Substitutions in a nanobody designed against the Spo0A C-terminal domain

The target is a sporulation initiation factor Spo0A C-terminal domain-containing protein from Bacillota.

Target sequence: MNTVESLPFSLGIRTNYKGYYYLVDALTLIMEDENRLLSIGTELFPAIALKYQTDVRCIERNIRTVIKVCWESTACQKLQSISPYPLESPPTVGEFLDILFWHLVREKGTKKQKKRASGVKI

Starting nanobody, numbered sequentially along the chain: QVQLVESGGGVVQPGRSLRLSCAASGSLSGLYRMGWYRQAPGKQRELVASILIIGGYTNYADSVKGRFTISRDNSKNTMYLQMNSLKPEDTAVYYCYAWFKIGYDSDYFNATAYWGQGTQVTVSS

Backbone model:
């Protein structure tokens, strides 16, 4: 399981939520091109909605549900700790995706350093 | 209302260095993120590097990580891309971009992007 697939679990978001799958797909696409954060409603979510044969409103609703789940649980502490900026209220869909994006970027850098160090040993 | 001016492009030999600059001017309230994309002939535009204004977090394409460094001088509203160990594959037009956060009530990332005109970098013998 890659970091994108595992991050939502650490935030209390499980595979019984449709929002889990939508979130993983959204983060995967944003990791390919961070500018997709500027076109969530016009490009990012429509692409995901097409994949799941649903509409953008459904994608939004299910992601908002998992944000609320995270915010109202003990996993909120994890979300606060990974955010590059303080959160005084539940993040918007865009803010949530952005927060998780930067955490994934940081984790990717750390994971690459660990692999390089491990690979030196014969 | 926002202008981004790139400079520092040119023609260099493989293994050499260049430093790109992006000066931002105009109404800079709400500046959130800056970065560099590049586009080579016949290829899709790709992210090179980005920097989050609050916190200074950086993101790099795998192809440039360890060779390129993005940095920012807040006092001059200028972003830099230090490009070391240049390769022929780095040949492209390099575009500066900046994101400005506009609103507070959107479920989406309510932001506008501005792009520079681009600066050519050519790495060849």
């Amino acid at each position: 399981m890659n970091t994108v697939e595992s991050l939502p679990f650490s935030l209390g978001i499980r595979t019984n939520y449709k929002g889990y799958y939508y979130l993983v797909d959204a983060l995967t696409l944003i990791m390919e091109d961070e500018n997709r954060l500027l076109s969530i409603g016009t490009e990012l979510f429509p692409a995901i909605a097409l994949k799941y044969q649903t509409d953008v409103r459904c994608i939004e609703r299910n992601i908002r549900t998992v944000i609320k789940v995270c915010w109202e649980s003990t996993a909120c502490q994890k979300l606060q700790s990974i955010s590059p900026y303080p959160l005084e209220s539940p993040p918007t869909v865009g803010e949530f995706l952005d927060i998780l994006f930067w955490h994934l970027v940081r984790e990717k850098g750390t994971k690459k350093q660990k692999k390089r160090a491990s690979g030196v040993k014969i | 209302q926002v202008q981004l001016v790139e400079s520092g492009g040119g023609v260099v030999q493989p293994g050499r260095s260049l430093r790109l600059s992006c000066a931002a001017s105009g109404s800079l309230s709400g500046l959130y993120r800056m970065g560099w994309y590049r586009q080579a002939p016949g290829k899709q535009r790709e992210l090179v590097a980005s920097i989050l204004i609050i916190g200074g977090y950086t993101n790099y394409a795998d192809s440039v990580k360890g060779r390129f460094t993005i940095s920012r001088d807040n006092s001059k509203n200028t972003m830099y891309l230090q490009m070391n160990s240049l390769k022929p594959e780095d040949t492209a037009v390099y575009y500066c971009y900046a994101w400005f956060k506009i609103g507070y009530d959107s479920d989406y990332f309510n932001a506008t992007a501005y792009w520079g005109q681009g600066t050519q970098v050519t790495v060849s013998s």

All structures are modeled, and every statement about binding is a prediction drawn from them rather than a measurement.

Design 1. The change T58I, in CDR2 of the starting nanobody, is predicted to enhance affinity. Threonine and isoleucine alike only graze target Trp102 and Val105. A more hydrophobic side chain may suit these nonpolar neighbors, but the contacts show no clear cause. This design becomes the reference, the running best on which the next change is made.

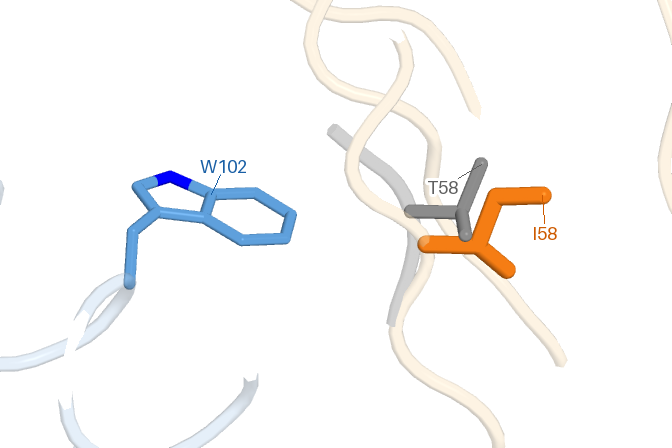
T58I near target Trp102, with the old side chain gray, the new one orange and target residues blue. Dashes in these pictures mark polar contacts in a single prediction; a bond that most other predictions lack is treated as absent in the text.

Design 2. With G55D in CDR2, the nanobody is predicted to bind more loosely. Gly55 has no stable contact, whereas aspartate forms a salt bridge with target Arg106. Binder Tyr57 gains packing against target Val105 but loses its hydrogen bond to Arg106, so the new charge pair may merely displace a useful interaction.

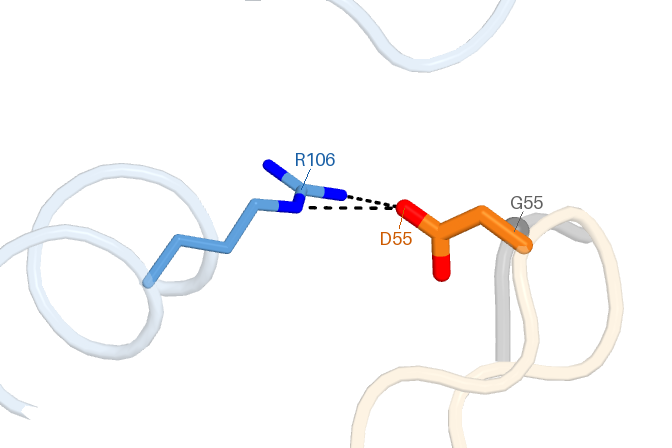
G55D with target Arg106.

Design 3. The W99M variant, altered in CDR3, is expected to bind far more weakly. Trp99 lies against target Glu34, Asn35, Leu37 and Leu38, and with methionine no reliable binding arrangement emerges. A narrow, flexible chain probably cannot replace the broad indole ring.

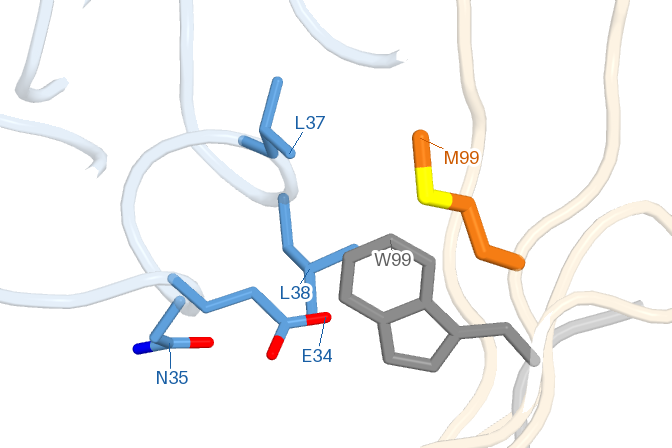
W99M with target Glu34, Asn35, Leu37 and Leu38.

Design 4. Between the reference and the CDR3 variant Y108N, the prediction favors the reference. Tyr108 rests against target Ile40, Gly41, Phe45 and Glu60 and hydrogen-bonds to Glu60. Asparagine sustains none of this, presumably being too short and polar to cover the patch. Binder Phe109 also exchanges its contact with target Asp98 for one with Ile40.

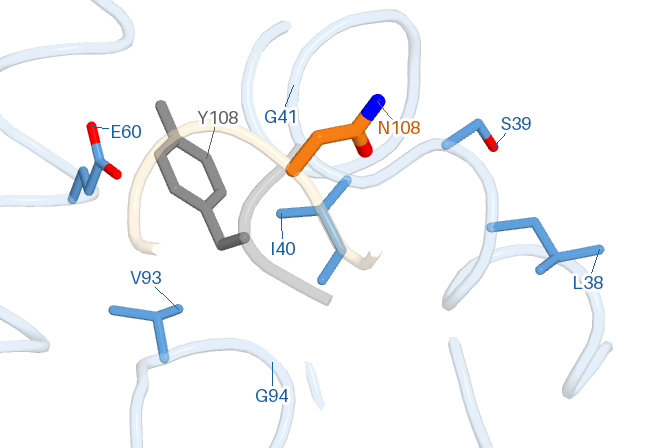
Y108N with target residues including Ile40, Gly41 and Glu60.

Design 5. On this prediction, S50N in CDR2 makes binding much weaker. Ser50 hydrogen-bonds to target Glu34, while asparagine only brushes target Trp102, and the nanobody shifts. Binder Ile54 meets target Tyr85, but binder Arg33, Tyr37 and Asp62 lose their polar links to target Glu34, Asp33 and Lys108, respectively. The larger amide seems to fit poorly here.

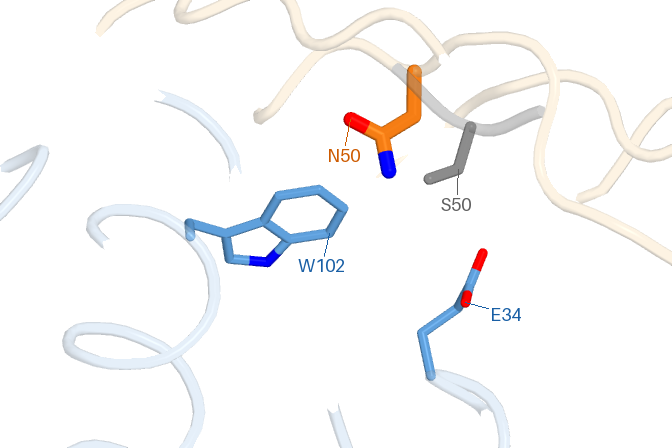
S50N with target Glu34 and Trp102.

Design 6. Predicted affinity for the W99Y variant falls sharply. Tyrosine hydrogen-bonds to target Asn35 but retains tryptophan's packing only at Leu38. Binder Tyr37 switches its hydrogen bond from target Asp33 to Asn35, and binder Asn59 gains one to target Glu34. These bonds apparently cannot offset the lost coverage, and aromatic character alone is insufficient.

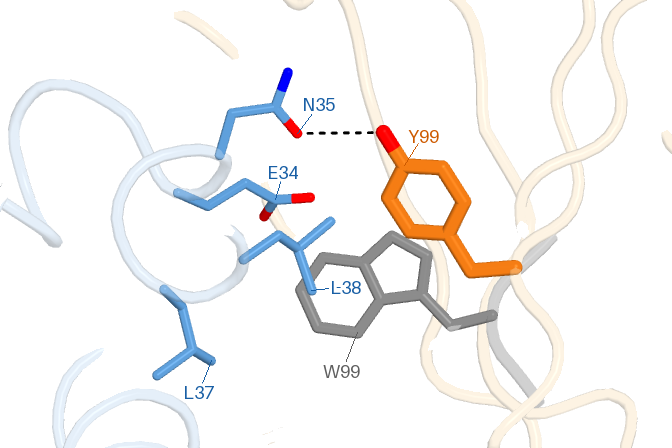
W99Y with target Glu34, Asn35, Leu37 and Leu38.

Design 7. The change W99T is classed as affinity-reducing in the prediction. Threonine touches only target Leu38. Binder Arg33 and Tyr37 gain hydrogen bonds to target Asn35, as does binder Asn59 to target Glu34, but Arg33 and binder Phe109 disengage from target Asp98. Threonine costs less than methionine or tyrosine, so size alone does not order the losses, and tryptophan's particular shape probably matters.

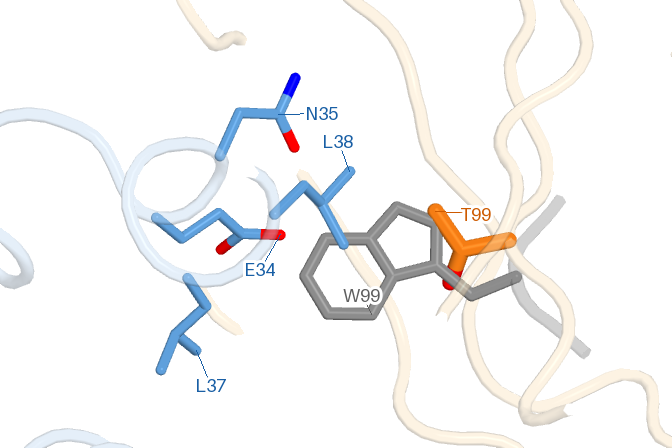
W99T with target Glu34, Asn35, Leu37 and Leu38.

Design 8. With Y97Q in CDR3, the nanobody is predicted to bind more tightly. Tyr97 hydrogen-bonds to target Glu34, whereas glutamine bonds to target Asn35, a plausible pairing of amides. Binder Tyr37 moves from target Asp33 to Asn35, and binder Asn59 bonds to Glu34. The same new bonds appear in designs 6 and 7, so any benefit may depend on keeping Trp99. This design, carrying T58I and Y97Q, becomes the reference.

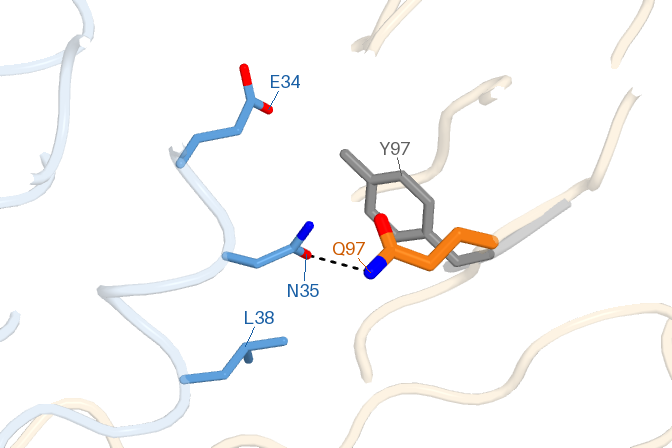
Y97Q with target Glu34, Asn35 and Leu38.

Design 9. The S50H variant is expected to bind far more weakly. With histidine in place of the serine that bonds to target Glu34, the model cannot place the nanobody reliably. As with asparagine, a larger polar group seems hard to accommodate.

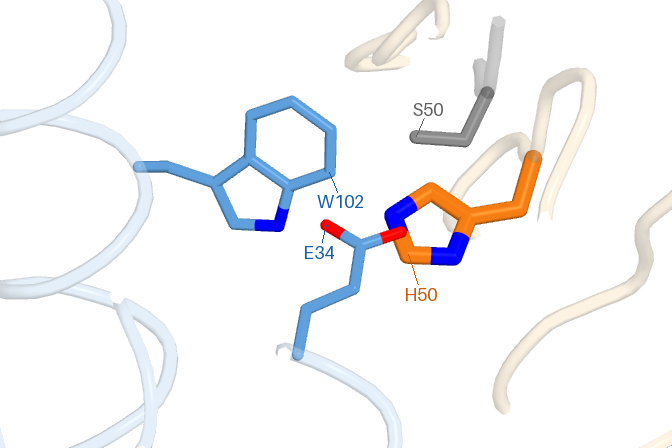
S50H with target Glu34 and Trp102.

Design 10. Between the reference and the CDR3 variant D107Y, the prediction favors neither. Asp107 forms a salt bridge with target Arg64 but sits near the similarly charged target Glu60. Tyrosine lies against both and makes a backbone hydrogen bond with target Gly94. Added packing and relief from repulsion may balance the lost salt bridge. The reference keeps Asp107.

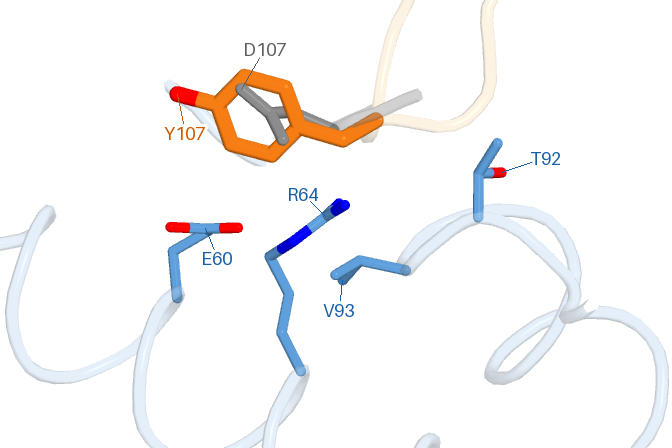
D107Y with target Glu60, Arg64, Thr92 and Val93.

Design 11. On this prediction, L52I in CDR2 makes binding weaker. Both isomers contact target Pro84 and Trp102, and binder Asp107 even gains a backbone hydrogen bond with target Val93. The contacts do not explain the loss, although branching nearer the backbone may worsen the fit.

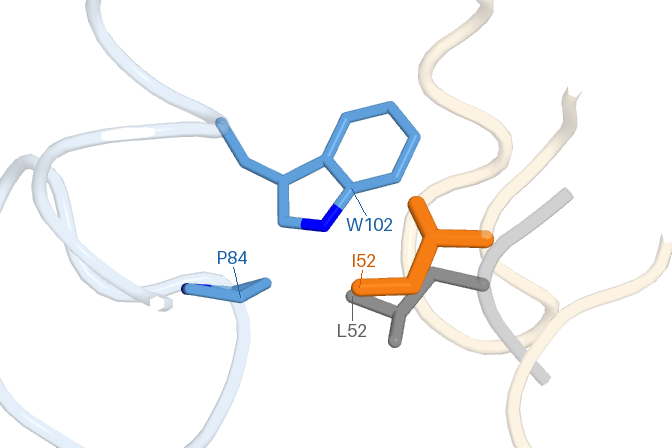
L52I with target Pro84 and Trp102.

Design 12. Predicted affinity for the L52Y variant drops steeply. Tyrosine keeps leucine's contact with target Pro84 but leaves Trp102, instead touching and hydrogen-bonding to target Asp98. Together with L52I, this suggests a hydrophobic site sensitive to shape, where a new polar bond is poor compensation.

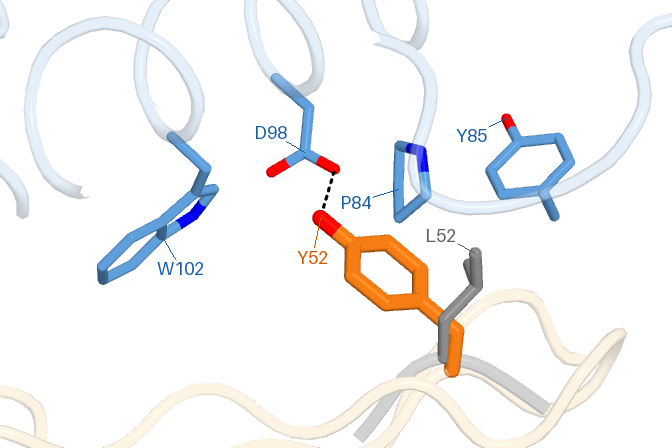
L52Y with target Pro84, Tyr85, Asp98 and Trp102, the old binder superimposed on the new pose.

Design 13. The CDR3 change F109V is predicted to reduce affinity. Phe109 lies against target Gly94 and Asp98, whereas valine makes no lasting contact, and binder Arg33 loses packing against target Glu34. Glycine leaves the target backbone exposed to a flat ring, and valine is probably too short to reach it.

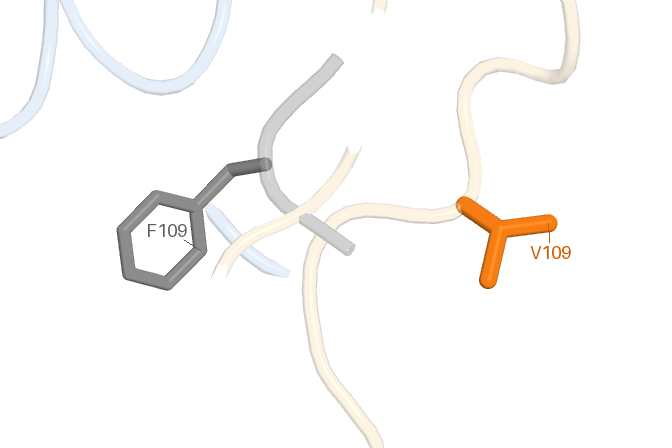
F109V, the old binder superimposed on the new pose, with no target residue near enough to draw.

Design 14. With Y32N in CDR1, the nanobody is predicted to bind more tightly. Tyr32 touches and hydrogen-bonds to target Asp98, while asparagine has no stable contact. Binder Arg33 and Leu47 lose packing against target Glu34, but binder Asp107 gains backbone hydrogen bonds with target Val93 and Gly94. Removing the ring may let CDR3 settle better, though the contacts do not establish this. Y32N joins T58I and Y97Q in the reference.

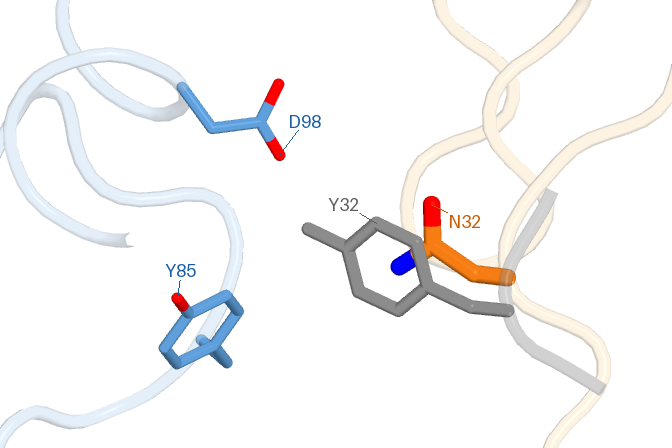
Y32N with target Tyr85 and Asp98.

Design 15. The CDR2 variant N59R is expected to bind more weakly. Asn59 hydrogen-bonds to target Glu34 and touches Trp102 and Val105. Arginine keeps that packing, forms a salt bridge with Glu34, reaches target Phe101 and bonds to the backbone of target Met31. These richer contacts leave the loss unexplained, although burying a long, charged side chain near binder Arg33 may be costly.

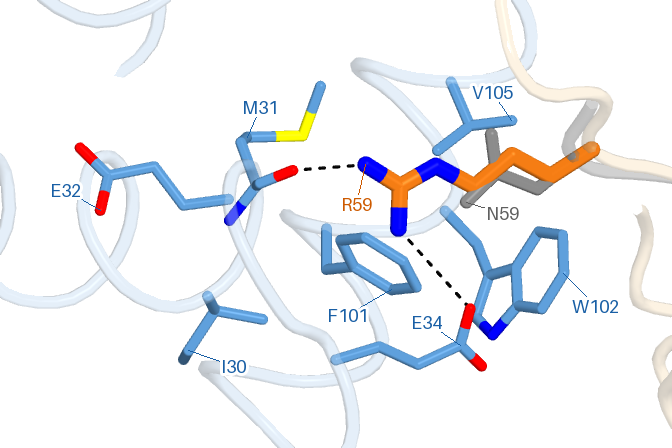
N59R with target residues including Met31, Glu34, Phe101, Trp102 and Val105.

Design 16. Between the reference and the CDR1 variant R33L, the prediction strongly favors the reference. Arg33 forms salt bridges with target Glu34 and Asp98 and lies against Trp102. Leucine yields no dependable model of the complex, probably because it leaves these acidic residues without their positive partner.

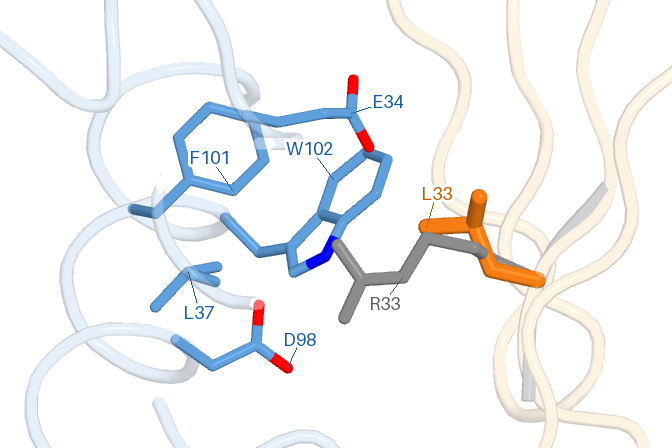
R33L with target residues including Glu34, Asp98 and Trp102, the variant superimposed on the earlier design's pose.

Design 17. On this prediction, S50L makes binding weaker. Leucine replaces serine's hydrogen bond with packing against target Glu34, Phe101 and Trp102. Binder Tyr37 and Leu47 gain contact with Glu34, but binder Arg33 and Asn59 lose their polar links to it, and Arg33 leaves Trp102. The added bulk appears to disrupt the network around this glutamate.

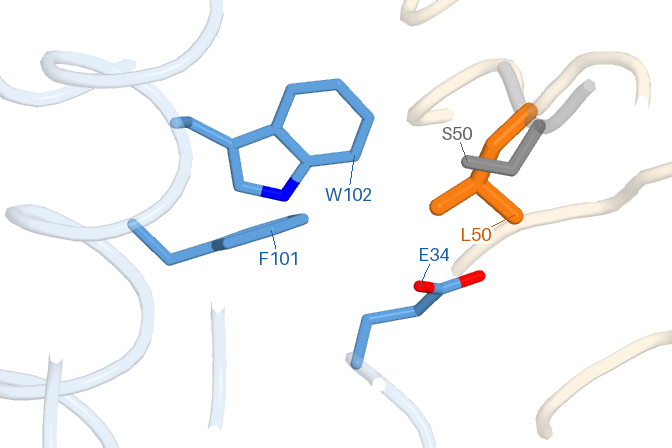
S50L with target Glu34, Phe101 and Trp102.

Design 18. Predicted affinity for the S50I variant goes down. Isoleucine touches target Glu34 and Trp102 but cannot supply serine's hydrogen bond. Leucine and isoleucine cost less than asparagine or histidine, perhaps because they recover some packing, yet none of these larger residues matches the small hydroxyl side chain.

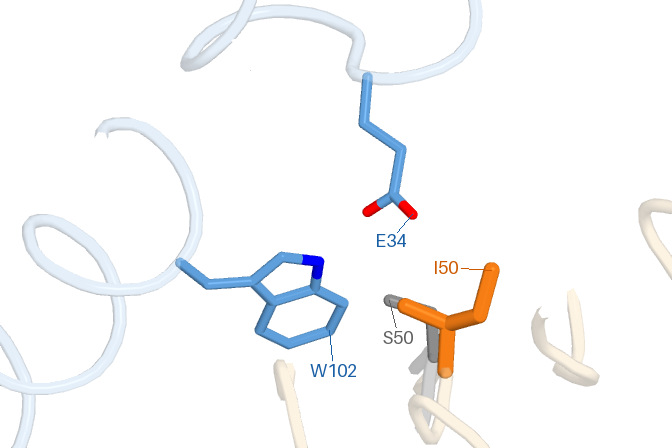
S50I with target Glu34 and Trp102.

The best design overall is design 14, which carries Y32N, T58I and Y97Q. It has a confidently modeled interface and is predicted to bind far better than the starting nanobody.

Final sequence: QVQLVESGGGVVQPGRSLRLSCAASGSLSGLNRMGWYRQAPGKQRELVASILIIGGYINYADSVKGRFTISRDNSKNTMYLQMNSLKPEDTAVYYCQAWFKIGYDSDYFNATAYWGQGTQVTVSS

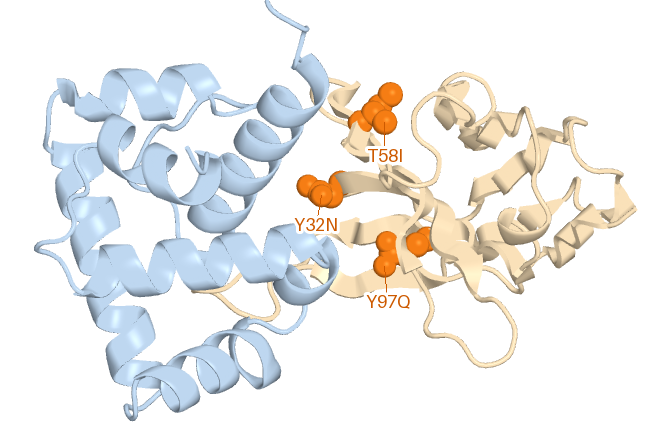
The final complex, with the target pale blue, the binder pale orange and side chains that differ from the start shown as orange spheres.

Against this target, the predictions favor a positive charge at binder position 33, spanning target Glu34 and Asp98, supported by compact hydrogen-bonding partners for Glu34 at binder Ser50 and Asn59. They also favor closely fitted packing: binder Trp99 over target Leu37 and Leu38, Tyr108 over target Ile40, Gly41 and Phe45, Phe109 against target Gly94 and Asp98, and Leu52 against target Pro84 and Trp102. Glutamine at binder position 97 suits target Asn35, while Ile58 and Asn32 are preferred for less evident reasons. Binder position 107 accepts aspartate or tyrosine, either of which can bond to the target through its backbone.

The predictions disfavor removing the charge of Arg33, enlarging Ser50, reshaping Leu52 or shrinking the aromatic residues at binder positions 99, 108 and 109. Extra salt bridges from binder positions 55 and 59 also lower predicted affinity, so an added contact is not in itself an improvement.